Biochemist: The target is rubrerythrin from Clostridia: MDSNNMMNTRDCLQRAWNNSMELVRDFEMYSKNIDDSKVSSTFKKMAEEQGMMAHNLRELFNQYDSQQK

The starting antibody Fv, numbered sequentially along each chain, is: VH: EVQLVESGGGLVQPGGSLRLSCAASGFSFSVPPAHWVRQAPGKGLEWVASINPGLDKVSYADSVKGRFTISADTSKNTAYLQMNSLRAEDTAVYYCARPRYMLVEDNLFLTILYWGQGTLVTVSS VL: DIQMTQSPSSLSASVGDRVTITCRASQSIDDNLAWYQQKPGKAPKLLIYSASSLQSGVPSRFSGSRSGTDFTLTISSLQPEDFATYYCQQRNNGRVTFGQGTKVEIK

Structural biologist: However plausible they seem, all the structures and binding effects here are computed, not measured.

Biochemist: The first variant combines VH G54E, L55G, Y101R and L110V. Does it have better affinity than the starting template?

Structural biologist: In the template, G54 grazes target N56, L55 rests against N56 and E59, and L110 against M52 and H55. Y101 touches target V24, E48 and G51 and hydrogen-bonds to E28 and the A47 backbone. Predicted affinity is far poorer, with no reliable pose. Losing so much nonpolar surface may explain it, but no single mutation can be blamed.

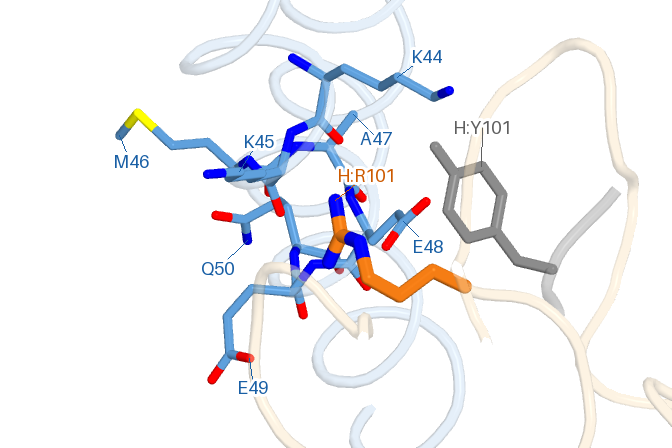
VH Y101R overlaid on the template pose near target A47, E48 and E49, with the old side chain gray, the new one orange and target residues blue. In every panel, a dashed line is a polar contact in that particular model; the text counts only contacts that most of the models share.

Biochemist: Do VH S28N, S30N, N52D and L108P improve recognition?

Structural biologist: S28 touches target K45, S30 hydrogen-bonds to E49, and N52 to N56. L108 lies against target M21, G51 and H55, its backbone bonding to R58. Predicted recognition worsens greatly, and placement becomes uncertain. Proline might distort the loop, or aspartate repel target E59.

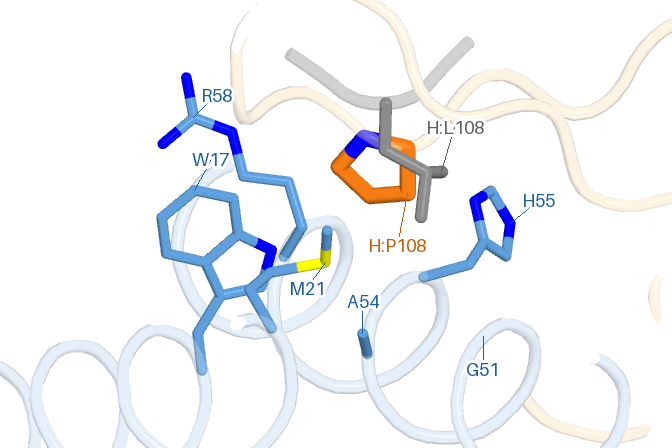
VH L108P with target M21, H55 and R58.

Biochemist: How does VH N52S alone affect complex formation?

Structural biologist: N52 supplies that hydrogen bond to target N56. Complex formation is predicted to be disfavoured. No trustworthy pose emerges, but serine may be too short to reach.

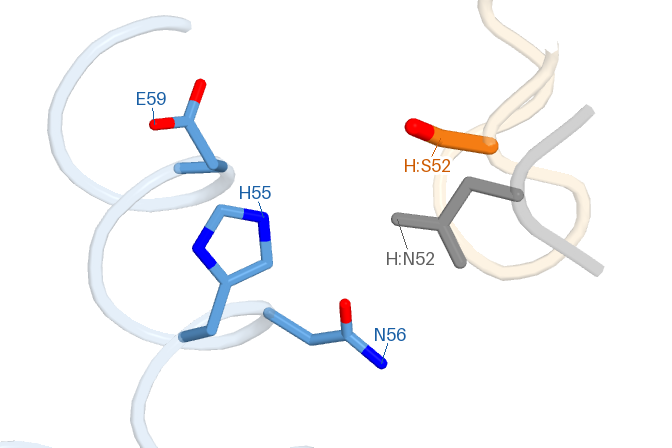
VH N52S with target H55, N56 and E59.

Biochemist: Would you keep or drop VH L110I?

Structural biologist: L110 contacts target M52 and H55. Either way; predicted binding hardly shifts, so the template stays. Isoleucine retains only H55, while VH Y101 picks up M52 and H55 and loses its E28 bond. The changes may roughly cancel.

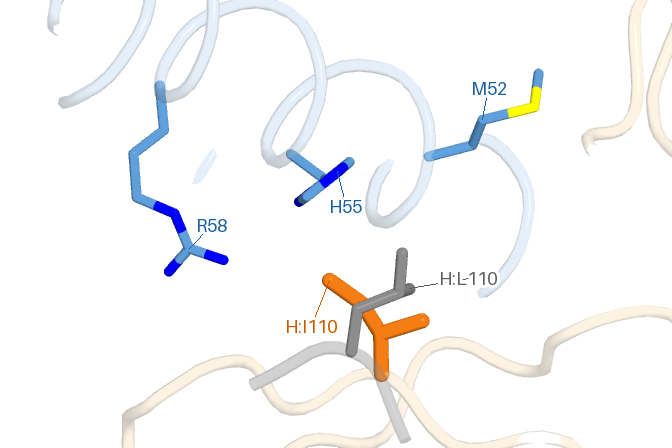
VH L110I with target M52, H55 and R58.

Biochemist: Should VH N52T bind worse than the template?

Structural biologist: This again replaces the partner of target N56. Yes, it is predicted to bind far worse, without a dependable pose. Like serine, threonine offers a short hydroxyl side chain, apparently a poor substitute for the amide.

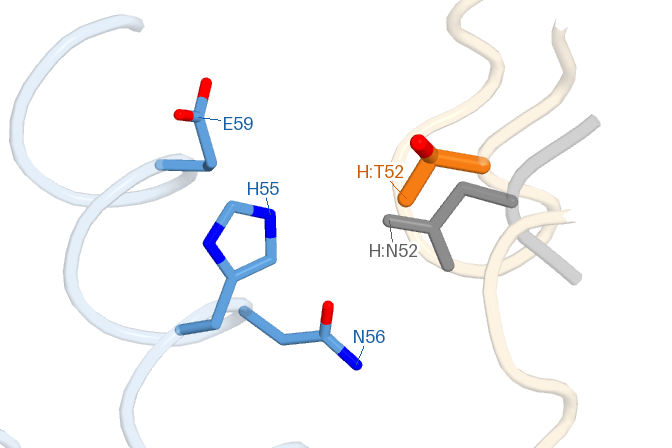
VH N52T with target H55, N56 and E59.

Biochemist: Does VH L108Y with VL R91L give better affinity?

Structural biologist: L108 sits against target M21, G51 and H55, while R91 only brushes H55 and E59. No, predicted affinity is poorer. The tyrosine adds target W17 and A54, with hydrogen bonds, and VL L91 makes no lasting contact. The added contacts don't explain the loss, and either mutation could be responsible.

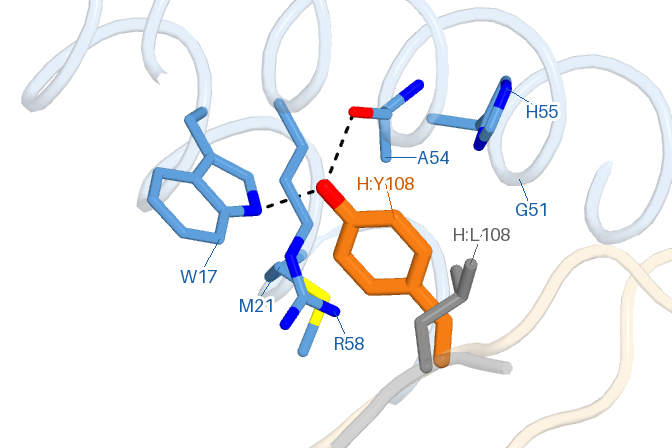
VH L108Y with target W17, M21, A54, H55 and R58.

Biochemist: Do VH S28T, V31I, P32W and Y101L improve recognition?

Structural biologist: S28 touches target K45, V31 and P32 have no stable contacts, and Y101 spans V24, E28, A47, E48 and G51. Yes, predicted recognition improves, and this becomes the template. T28 loses contact, but I31 meets target E49 and M52, W32 meets E48 and M52, and L101 lies against G51 and H55. Burying the exposed methionine plausibly helps, though the four mutations share the credit.

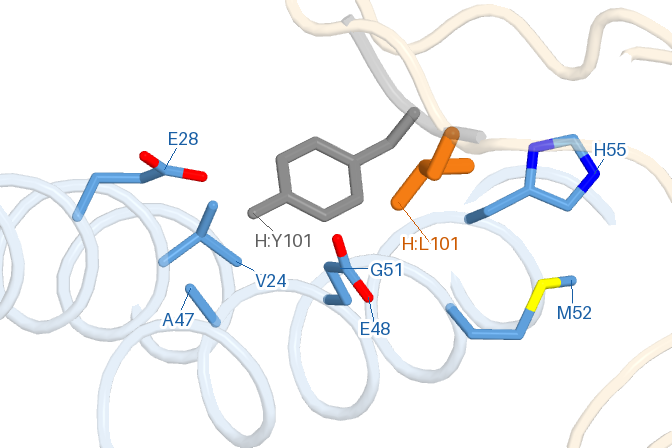
VH Y101L with target E28, E48, G51 and H55.

Biochemist: What do VH A34I and V58T do to complex formation?

Structural biologist: Neither old residue holds a target contact. Complex formation is predicted to be favoured, so both join the template. The new residues stay off the target too, yet VH T28 and W32 gain hydrogen bonds to target E49, and the I31 backbone gains one to N56. The pair may act by repositioning CDR-H1.

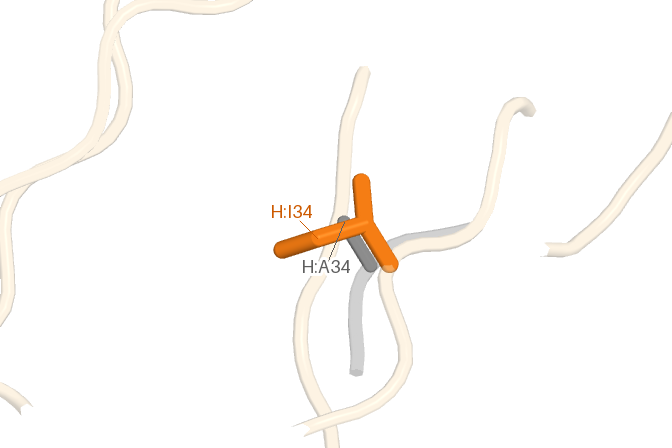
VH A34I, with no target residue close enough to draw.

Biochemist: Keep or drop VH T28Y with D106Y?

Structural biologist: T28 hydrogen-bonds to target E49, and D106 skims M21 and R25. Drop it; predicted binding suffers. Y28 bonds to E49 through its backbone and Y106 leans on R25, but VH L103 loses R25 and L101 loses a backbone bond to target E48. The rings may displace useful neighbours.

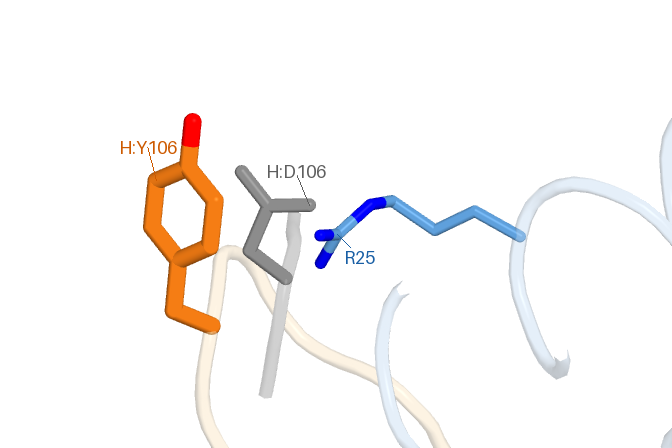
VH D106Y with target R25.

Biochemist: Should VH I31R with R100K bind worse?

Structural biologist: I31 covers target M52 and bonds to N56 through its backbone, while R100 just reaches E48. Yes, it should bind worse in the predictions. K100 forms a salt bridge with E48, but R31 trades both contacts for E49. VH T28 and W32 lose their E49 bonds, and K57 its salt bridge to target E59. The new ion pair apparently cannot compensate.

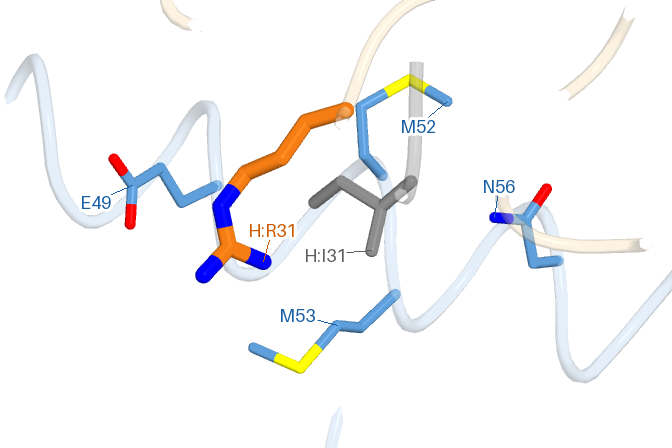
VH I31R with target E49, M52 and N56.

Biochemist: Do VH T28R, L55E, L101M and L108A give better affinity?

Structural biologist: T28 bonds to target E49. L55 contacts target N56, E59 and L60; L101 contacts E48, G51 and M52; and L108 contacts M21, G51, A54 and H55. No, predicted affinity is far poorer, and the pose is unreliable. Glutamate beside target E59 and a small alanine over the nonpolar patch are both suspects.

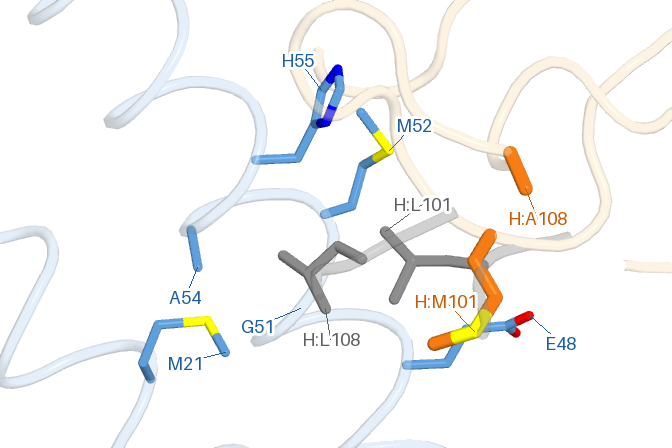
VH L101M and L108A overlaid on the template pose, with target M21, G51, M52 and H55.

Biochemist: Do VH I31H, N52T, L103Y and L108R improve recognition?

Structural biologist: I31 contacts target M52 and N56, N52 bonds to N56, L103 touches R25, and L108 covers the patch between M21 and H55. No, predicted recognition worsens sharply. H31 bonds to E49 but leaves M52, T52 loses the hydrogen bond, and Y103 makes only glancing contacts. R108 lands near target R58, where like charges probably repel. N52T could account for much of this, given its effect alone.

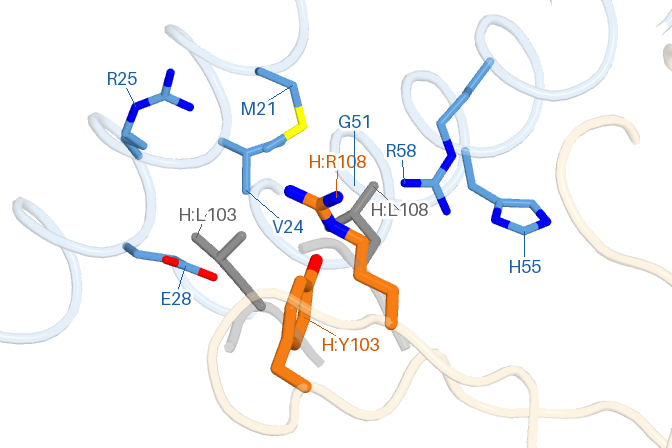
VH L108R and L103Y with target M21, R25, H55 and R58.

Biochemist: How does VH D106Y by itself affect complex formation?

Structural biologist: D106 lies at the edge of target M21 and R25. Complex formation is predicted to be disfavoured. Tyrosine finds no lasting contact, and VH L103 again loses R25. An acidic side chain probably suits that arginine better.

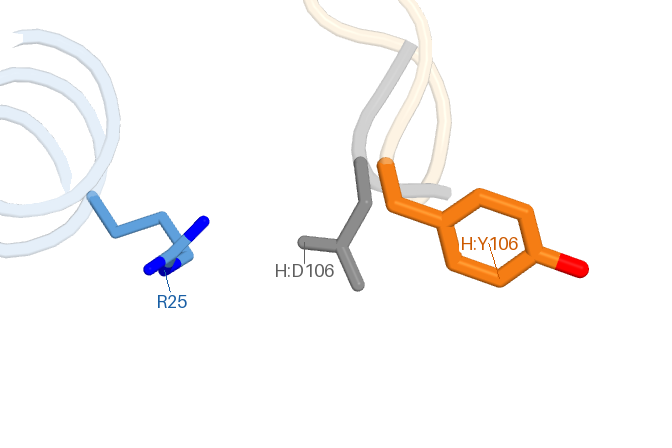
VH D106Y with target R25.

Biochemist: Would you keep VL S53N?

Structural biologist: S53 has no stable target contact. Either way; predicted binding is about the same, and the template stays. Asparagine makes none either, which likely explains the indifference.

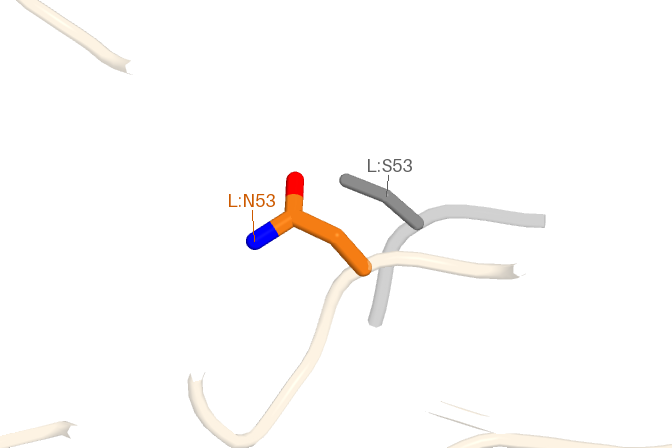
VL S53N, with no target residue close enough to draw.

Biochemist: Should VH W32N bind worse?

Structural biologist: W32 lies against target E48 and M52 and hydrogen-bonds to E49. Yes, far worse, by prediction. Asparagine only grazes E49 and M52, and VH L101 loses its E48 bond, although R100 gains a salt bridge there. Tryptophan's broad ring and hydrogen-bond donor seem to matter greatly.

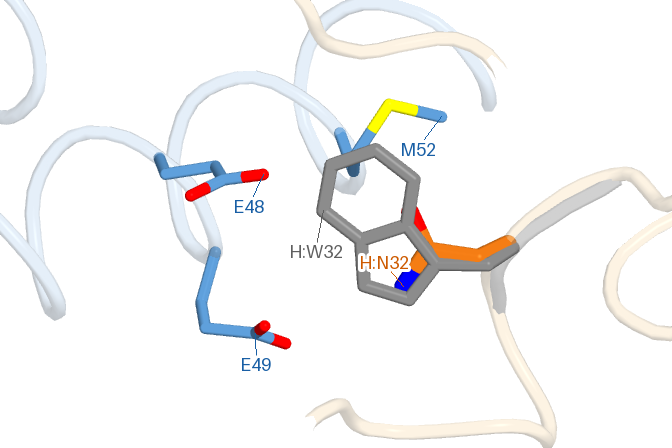
VH W32N with target E48, E49 and M52.

Biochemist: Does VH G54A give better affinity?

Structural biologist: G54 makes no persistent contact in this template. Yes, predicted affinity is better, and the mutation is carried forward. Alanine only brushes target N56, which explains little. It may instead stiffen CDR-H2, since it allows fewer backbone conformations than glycine.

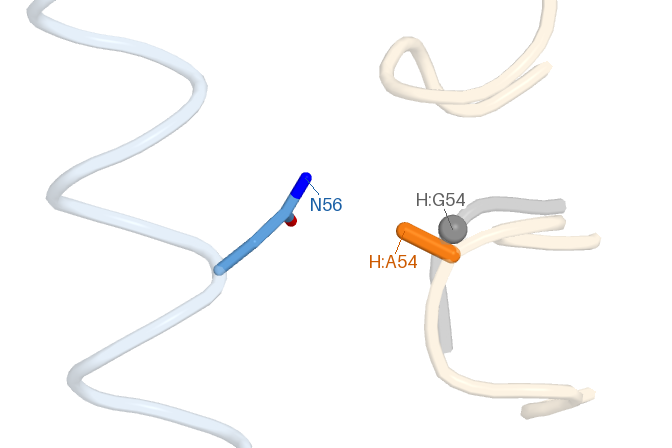
VH G54A with target N56.

Biochemist: Do VH W32V, P33L, N52H and L108Y improve recognition?

Structural biologist: W32 contacts target E48, E49 and M52, P33 touches M52, N52 bonds to N56, and L108 covers M21, A54 and H55. No, predicted recognition worsens. H52 preserves the bond, but V32 retains only M52, and L33 scarcely reaches it. Y108 exchanges A54 and H55 for target W17 and R58, while VH R98 and L101 lose their bonds to E48. Removing the tryptophan is a likely contributor.

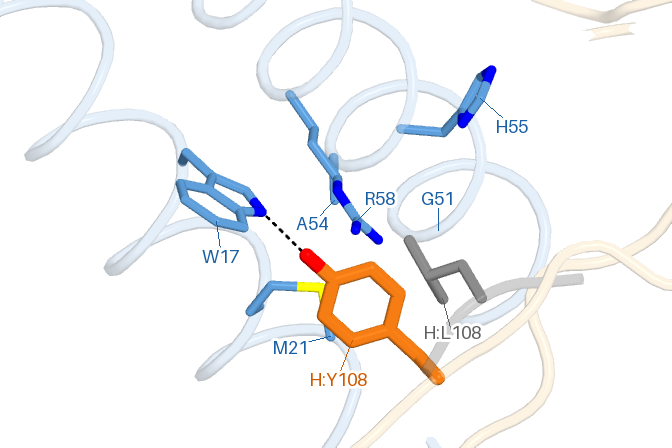
VH L108Y with target W17, M21, H55 and R58.

Biochemist: What does VH W32N do to complex formation now that the template carries G54A?

Structural biologist: W32 still engages target E48, E49 and M52. Complex formation is predicted to be strongly disfavoured. Asparagine keeps only a faint touch on M52, and the VH R100 salt bridge to E48 again appears insufficient to replace the ring.

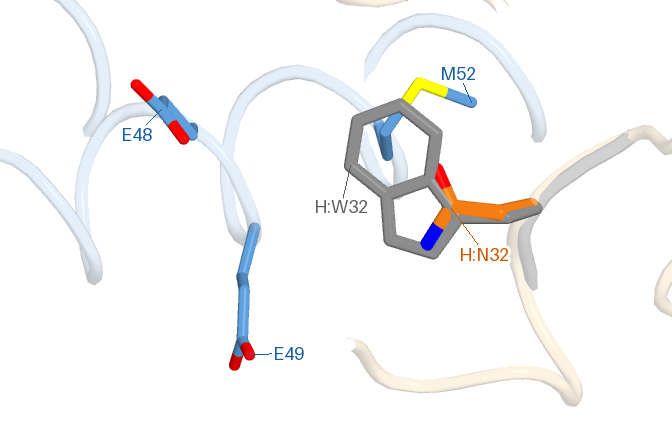
VH W32N with target E48, E49 and M52.

Biochemist: Which design is best overall?

Structural biologist: The one carrying VH S28T, V31I, P32W, A34I, G54A, V58T and Y101L. It is predicted to bind far better than the start, with a confidently modelled interface. Its sequence is: VH: EVQLVESGGGLVQPGGSLRLSCAASGFTFSIWPIHWVRQAPGKGLEWVASINPALDKTSYADSVKGRFTISADTSKNTAYLQMNSLRAEDTAVYYCARPRLMLVEDNLFLTILYWGQGTLVTVSS VL: DIQMTQSPSSLSASVGDRVTITCRASQSIDDNLAWYQQKPGKAPKLLIYSASSLQSGVPSRFSGSRSGTDFTLTISSLQPEDFATYYCQQRNNGRVTFGQGTKVEIK

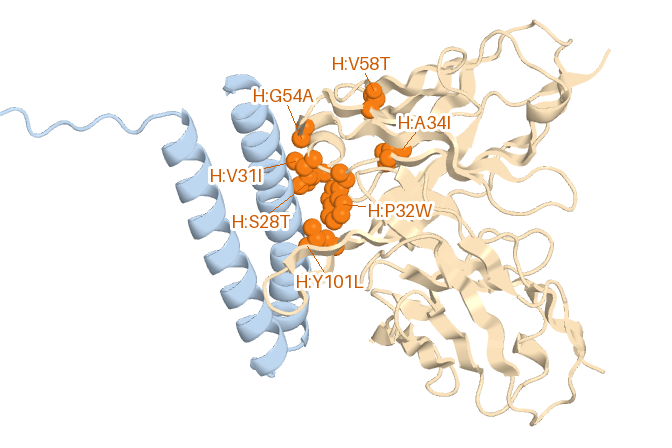
The final complex, with the target pale blue, the binder pale orange and side chains that differ from the start as orange spheres.

Biochemist: So what does this target want from a binder?

Structural biologist: The predictions favour nonpolar cover for its helical surface, supplied here by VH. I31, W32, P33, L101 and L110 surround target M52, with tryptophan at 32 the best supported choice. Leucine at VH 108 covers target M21, A54 and H55, and leucine at 55 meets E59 and L60.

Around that core, they favour well-placed polar partners: VH T28 and W32 for target E49, and VH N52 and the I31 backbone for target N56. VH R98, K57 and D106 form salt bridges with target E48, E59 and R25, respectively. Residues with little or no contact also count, namely alanine at VH 54 and the I34 and T58 pair.

They argue against shrinking VH W32, putting serine or threonine at 52, or putting tyrosine at 106. Every variant replacing VH L108 or placing a charge at 31 or 55 also fares worse, though always alongside other mutations. An extra salt bridge or a larger ring is no assurance of better predicted binding when existing contacts are lost.